# A nanobody against a bacterial helix-turn-helix regulator

The target is a bacterial helix-turn-helix transcriptional regulator, possibly one domain of it: MRYEIGPRLRHFRRLRGMSQKELAARIGVSSGRVSNWEQGINRPDADVLAALCRALCVSADELLDVRLNRDDLSEEERQLIARYRSRPSMQPAVRILLGMGRPEDGADAPAGRVRAADGADGP

The starting binder is a nanobody (VHH): QVQLVESGGGSVQAGGSLRLSCAASGSISRIYFMGWYRQAPGKQRELVAAITSDGMTLYADFVKGRFTISRDNAKNTVYLQMNSLKPEDTAVYYCKALAEDEENPDEDVTYWGQGTQVTVSS

Computed backbone of the complex, before any changes:
Amino acid sequence: MRYEIGPRLRHFRRLRGMSQKELAARIGVSSGRVSNWEQGINRPDADVLAALCRALCVSADELLDVRLNRDDLSEEERQLIARYRSRPSMQPAVRILLGMGRPEDGADAPAGRVRAADGADGP
Amino acid sequence: QVQLVESGGGSVQAGGSLRLSCAASGSISRIYFMGWYRQAPGKQRELVAAITSDGMTLYADFVKGRFTISRDNAKNTVYLQMNSLKPEDTAVYYCKALAEDEENPDEDVTYWGQGTQVTVSS
Repeated sequence: MRYEIGPRLRHFRRLRGMSQKELAARIGVSSGRVSNWEQGINRPDADVLAALCRALCVSADELLDVRLNRDDLSEEERQLIARYRSRPSMQPAVRILLGMGRPEDGADAPAGRVRAADGADGP
Repeated sequence: QVQLVESGGGSVQAGGSLRLSCAASGSISRIYFMGWYRQAPGKQRELVAAITSDGMTLYADFVKGRFTISRDNAKNTVYLQMNSLKPEDTAVYYCKALAEDEENPDEDVTYWGQGTQVTVSS
């Protein structure tokens, strides 16, 4: 079975709540071109793929369904990362739970508790 | 055809809360995306939050955790809970839906509600 980018393009466009006309306007093409790509009549040029990824907020490997990285995350791992990012207040506790310490702050950053943030020491 | 009716707008003090509702009626089975957009005077309409038919949610960066979108499938209604409101949230809030065209599923149909005013006083 031949790979078809059209259904994946449609899928990601729909997830972002864009009509074909809206996506076309975002990337500077006619809506007929987007419709043709999604129906499999034509395929997007390589230089347009970068614009599509930006407009749809997807990576090229997700859009093209290509997995070349042996470090691929499982679905559970992706959900874990997403939840970690969405809950900044929990991040310190998660880091402690996982044993993920930062290097000592004194090695590469001044003590942040009473730094010259106010600039009073300038003169 | 799909009709969208917004409600829940109004005036509140800064730090307050409002809950917007968008009820969809008509040919609703083909809706795959519903969301809230806002437009302040002299500004372009911008996405606030959205939810897809598979339950994935999207939020604009300026939301910063203050708003929550949810959906009641039994009522075909999407809600926007807005907390910690700021004067810069003052705008007309519009509901948007995207659906497949009934006769040609390869085409999209866009629906907009009439808008509901949200005013946040300092």

The site comprises the target's helical residues R10, H11, R13, R14, L15, R16, Q20, E22, S35 and Q39, plus loop residues G17, M18 and S19. Residues are numbered sequentially along each chain, not by an antibody scheme.

All structures and binding effects here are computed, and none is measured. Each trial makes one mutation in the reference, meaning the best design so far, and is compared with it.

## Trial 1: Position 98

The first mutation is L to R at position 98, in the binder's CDR3. The leucine rests against target G17, M18 and S19.

Predicted affinity is lower, so the starting design remains the reference. The variant cannot be placed on the target reliably. A long, charged side chain probably makes a poor substitute for a compact nonpolar one, particularly near so many target arginines.

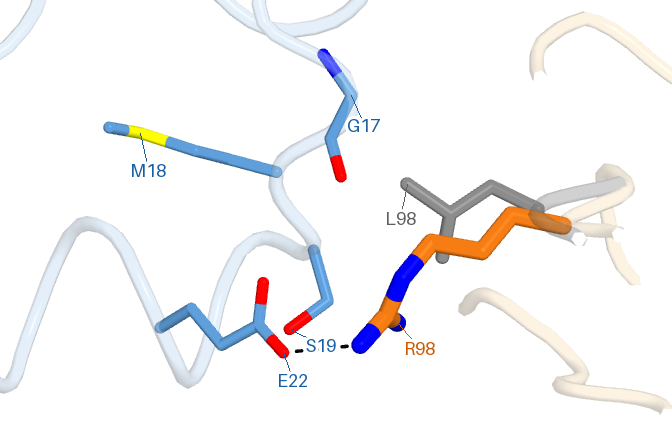
L to R at position 98 beside target G17, M18, S19 and E22, with the old side chain gray, the new one orange and target residues blue. Only one of the repeated predictions is pictured each time, with dashes for its possible hydrogen bonds; the text follows the consensus of the predictions, so the two can differ.

## Trial 2: Position 110

Binder T110, in CDR3, only grazes target S19. The mutation is T to S at position 110.

The calculation favors serine, and this variant becomes the reference. S110 hydrogen-bonds to target E22. Elsewhere, binder D108 gains a backbone hydrogen bond to target Q20, while binder D106 loses its salt bridge to target R10. Removing threonine's methyl group may free the hydroxyl to turn toward the glutamate.

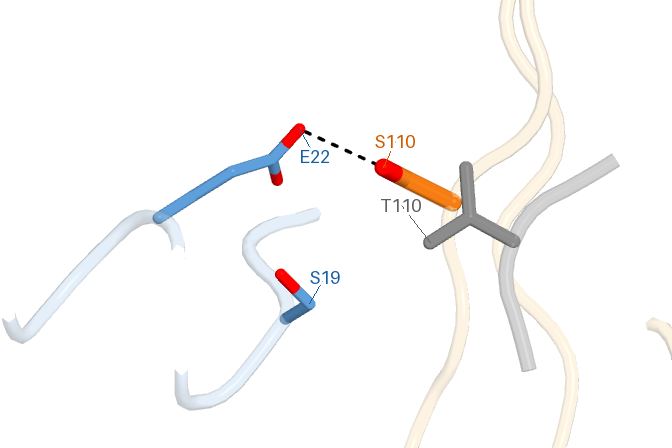
T to S at position 110, with target S19 and E22.

## Trial 3: Position 107

Next comes E to Q at position 107, where the CDR3 glutamate hydrogen-bonds to target S35.

Predicted affinity is about the same, and the reference keeps E107. Glutamine makes the same bond. A serine hydroxyl can pair with either a carboxylate or an amide, so the charge appears dispensable here.

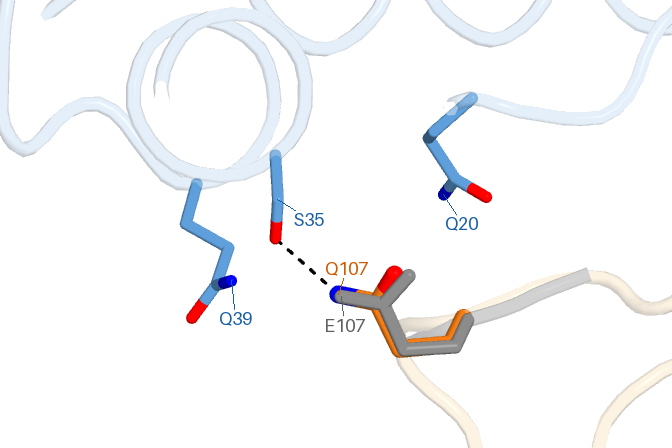
E to Q at position 107, with target Q20, S35 and Q39.

## Trial 4: Position 33

In CDR1, binder F33 lies against target R16 and G17. The mutation is F to L at position 33.

This change is strongly disfavored by the calculation, and F33 stays. No dependable binding arrangement emerges. Glycine leaves the target's backbone exposed, and a flat ring probably covers that surface better than a branched side chain does.

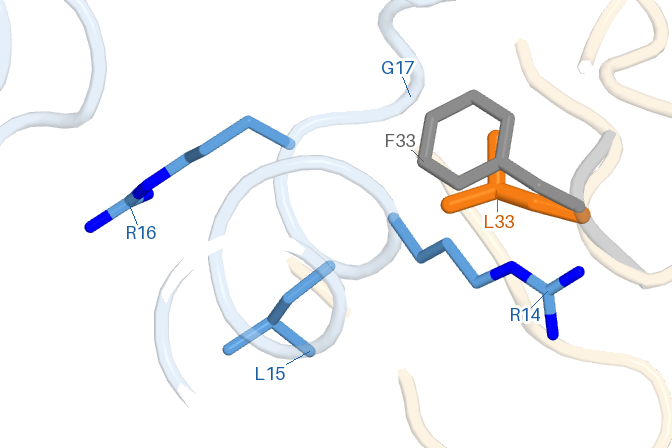
L in place of F at position 33, laid onto the earlier design's pose, with target R14, L15, R16 and G17.

## Trial 5: Position 33

F to Y at position 33 adds a hydroxyl to the ring that contacts target R16 and G17.

Predicted affinity is higher, and Y33 joins S110 in the reference. The tyrosine sits against G17 without the R16 contact, and binder M56 now contacts target L15. Keeping the ring plausibly preserves the fit over glycine. No hydrogen bond appears for the hydroxyl, so the contacts only partly explain the gain.

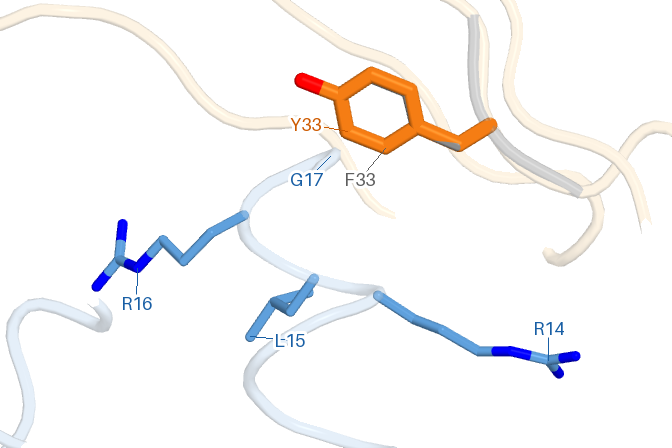
F to Y at position 33, with the old binder laid onto the new pose and target R14, L15, R16 and G17 drawn.

## Trial 6: Position 33

Y to A at position 33 replaces the ring over target G17 with a methyl group.

The calculation disfavors alanine, so Y33 is retained. The binder shifts, with A33 just brushing target R14. Binder Y37 gains a hydrogen bond to the backbone of target R16, and binder T52 and L58 meet target L15 and R16, respectively. However, binder E100 and D108 lose salt bridges to target R14 and R10, respectively, and binder E107 releases target S35. The ring seems to help set the binder's orientation, and the new contacts apparently do not repay those lost.

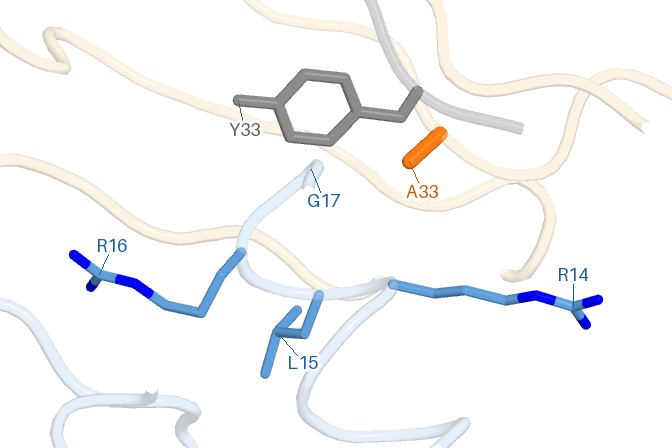
Y to A at position 33, with target R14, L15, R16 and G17.

## Trial 7: Position 58

Binder L58, in CDR2, makes only glancing contact with target L15. The mutation is L to A at position 58.

Predicted affinity is much lower, and the reference is unchanged. A58 has no persistent contact with the target. Binder E107 loses its bond to target S35, and binder D108 loses its links to target R10 and Q20. The leucine's own light contact does not explain so large an effect; it may support the surrounding binder surface.

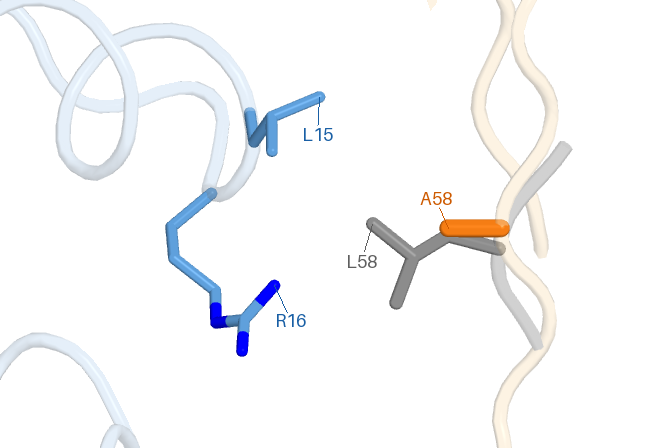
L to A at position 58, with target L15 and R16.

## Trial 8: Position 105

The CDR3 mutation P to L at position 105 replaces a proline whose backbone hydrogen-bonds to target R10.

The calculation has essentially no preference, and P105 remains. Leucine only skims R10, and binder M56 loses contact with target L15. Neither the proline's rigidity nor its backbone bond appears decisive.

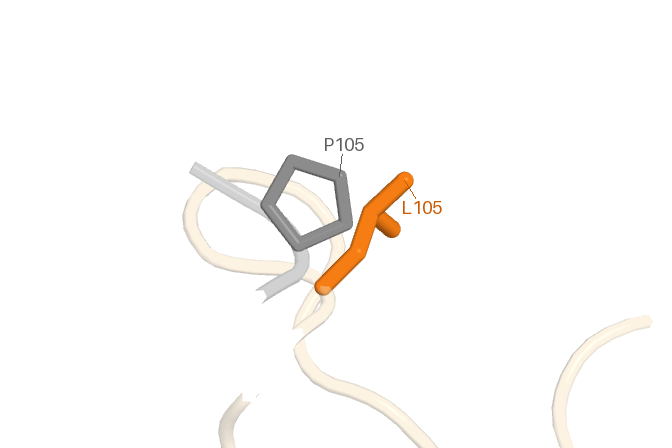
P to L at position 105, with no target residue near enough to be drawn.

## Trial 9: Position 98

L to I at position 98 substitutes an isomer for the leucine lying on target G17, M18 and S19.

Isoleucine is heavily disfavored by the calculation and is not carried forward. The modelled complex has no trustworthy arrangement. Isoleucine branches closer to the backbone than leucine does, which suggests that shape matters here as well as nonpolar character.

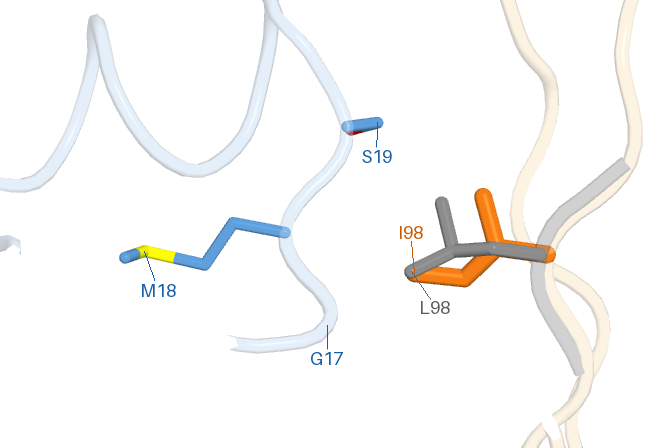
I in place of L at position 98, laid onto the earlier design's pose, with target G17, M18 and S19.

## Trial 10: Position 58

L to H at position 58 puts a polar ring where the binder's leucine lightly touches target L15.

Predicted affinity is far lower, so L58 stays. Histidine makes no lasting target contact. Binder D108 settles against target S19, but binder M56 leaves target L15. Together with the alanine result, this suggests a supporting role for a sizable aliphatic side chain, though the contacts do not establish one.

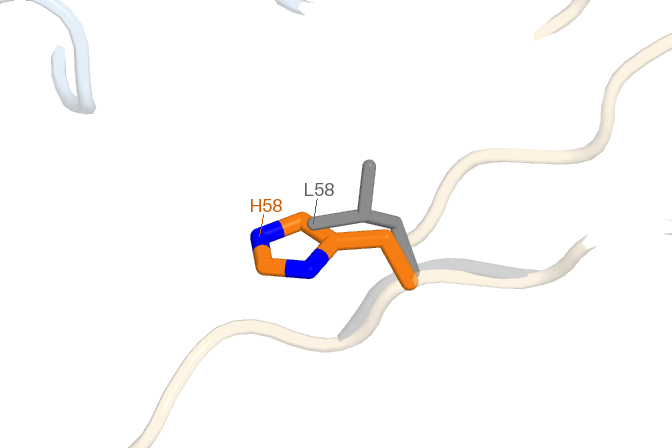
L to H at position 58, with the old binder laid onto the new pose and no target residue close enough to draw.

## Trial 11: Position 108

Binder D108, in CDR3, forms salt bridges with target R10, R13 and R14 and a backbone hydrogen bond to target Q20. The mutation is D to S at position 108.

The calculation strongly disfavors serine, and the reference keeps its aspartate. The variant's placement on the target is uncertain. A neutral hydroxyl cannot offset the clustered positive charges, which is the likely cause.

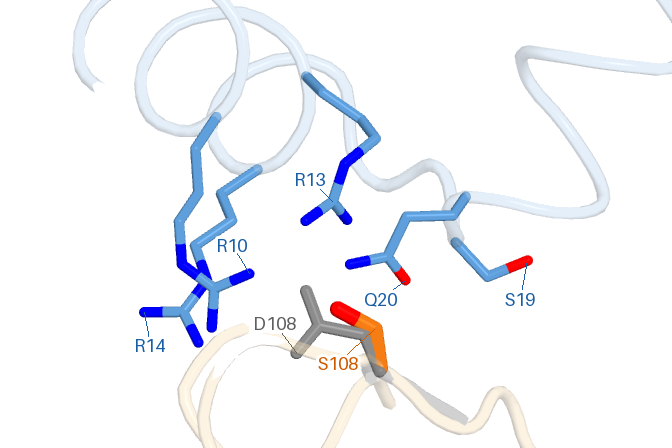
S in place of D at position 108, laid onto the earlier design's pose, with target R10, R13, R14, S19 and Q20.

## Trial 12: Position 32

Binder Y32, in CDR1, leans on target R14. The mutation is Y to N at position 32.

Predicted affinity is higher, and the reference now carries N32, Y33 and S110. Asparagine still contacts R14, but the binder shifts. Its Y33 and T52 gain contact with target L15, while its D108 loses the salt bridge to target R10. The smaller side chain may let CDR1 and CDR2 settle more closely around L15.

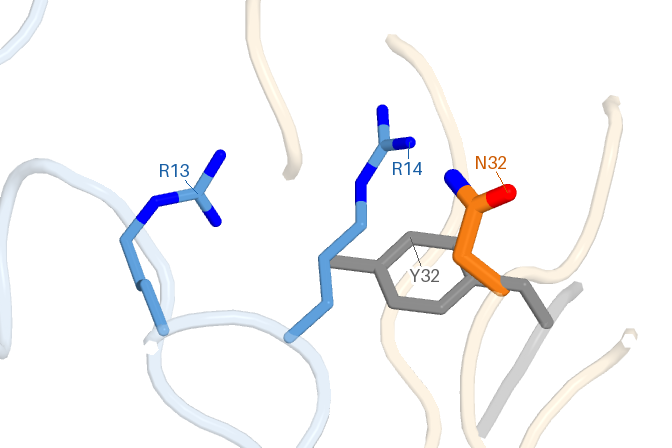
Y to N at position 32, with target R13 and R14.

## Trial 13: Position 98

L to R at position 98 is now tested with the updated reference, whose leucine contacts target R14 as well as G17, M18 and S19.

Predicted affinity is much lower, and L98 is kept. Again, no reliable complex is found. Arginine would bring extra length and positive charge next to target R14, and the mutations adopted since trial 1 do not make up for it.

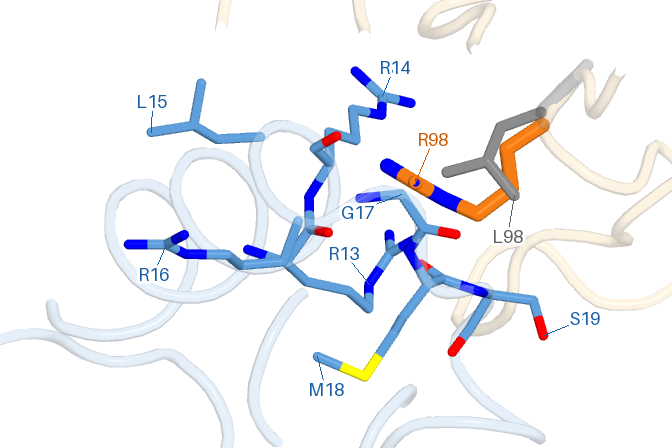
R in place of L at position 98, laid onto the earlier design's pose, with target residues R13 through S19.

## Trial 14: Position 98

The same reference receives I in place of leucine: L to I at position 98, against target R14, G17, M18 and S19.

The variant is strongly disfavored by the calculation, leaving the reference as it is. Its binding arrangement is again unresolved. Seeing this in both backgrounds strengthens the inference that leucine's branching pattern suits the surface.

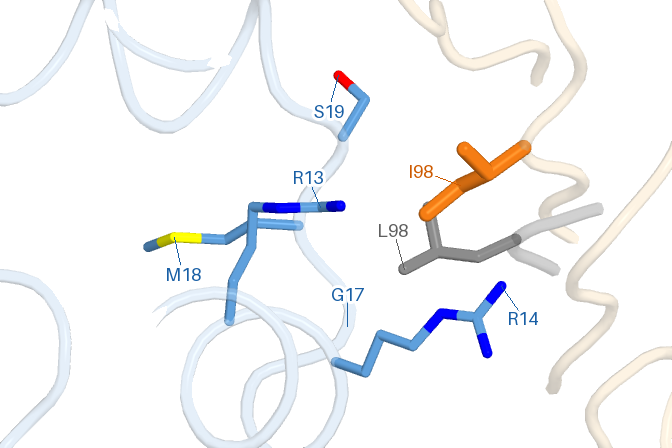
L to I at position 98, with target R13, R14, G17, M18 and S19.

## Trial 15: Position 108

D to Q at position 108 replaces the aspartate that pairs with target R13 and R14 and makes a backbone hydrogen bond to target Q20.

Predicted affinity is far lower, and D108 stays. The calculation cannot position this variant with confidence. Glutamine and serine differ in length but are both neutral, pointing to lost charge as the probable shared cause.

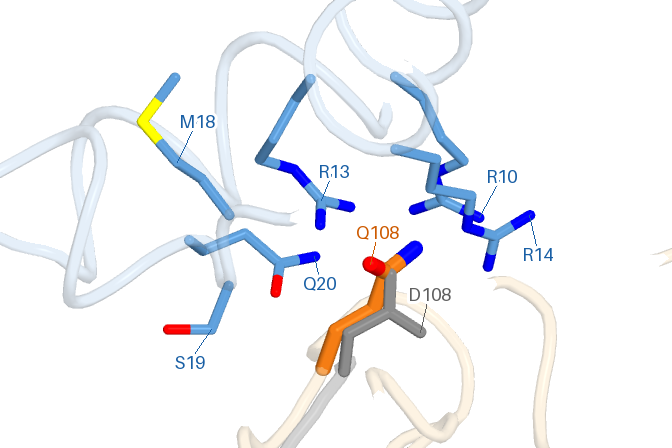
Q in place of D at position 108, laid onto the earlier design's pose, with target R10, R13, R14, M18, S19 and Q20.

## The final design and what the target wants

The best design comes from trial 12 and carries T to S at position 110, F to Y at position 33 and Y to N at position 32: QVQLVESGGGSVQAGGSLRLSCAASGSISRINYMGWYRQAPGKQRELVAAITSDGMTLYADFVKGRFTISRDNAKNTVYLQMNSLKPEDTAVYYCKALAEDEENPDEDVSYWGQGTQVTVSS

Its predicted affinity is much higher than that of the start, and confidence in the modelled interface is moderate.

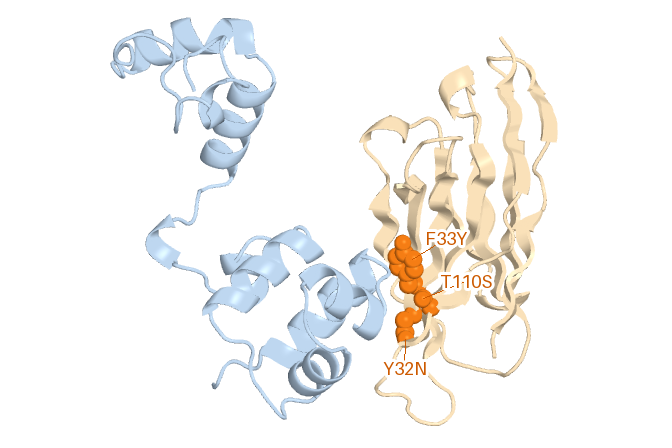
The whole final complex, with the target pale blue, the binder pale orange and side chains that differ from the start as orange spheres.

The predictions favor close-fitting side chains over the target's stretch from R14 to S19: leucine at binder position 98 and an aromatic ring, preferably tyrosine, at 33. They prefer asparagine to tyrosine at 32 and retain leucine at 58, despite its slight direct contact.

Around this patch, they favor aspartate at binder position 108, facing target R13 and R14, and serine at 110, facing target E22. Binder positions 105 and 107 tolerate the substitutions tried. Other modelled contacts remain untested by mutation: binder K96 with target G17 and E22, binder E100 with target R14, binder D106 with target R10, Q20 and Q39, and binder T52 and M56 with target L15.

The calculations argue against arginine or isoleucine at binder position 98, losing the ring at 33, alanine or histidine at 58, and removing the negative charge at 108.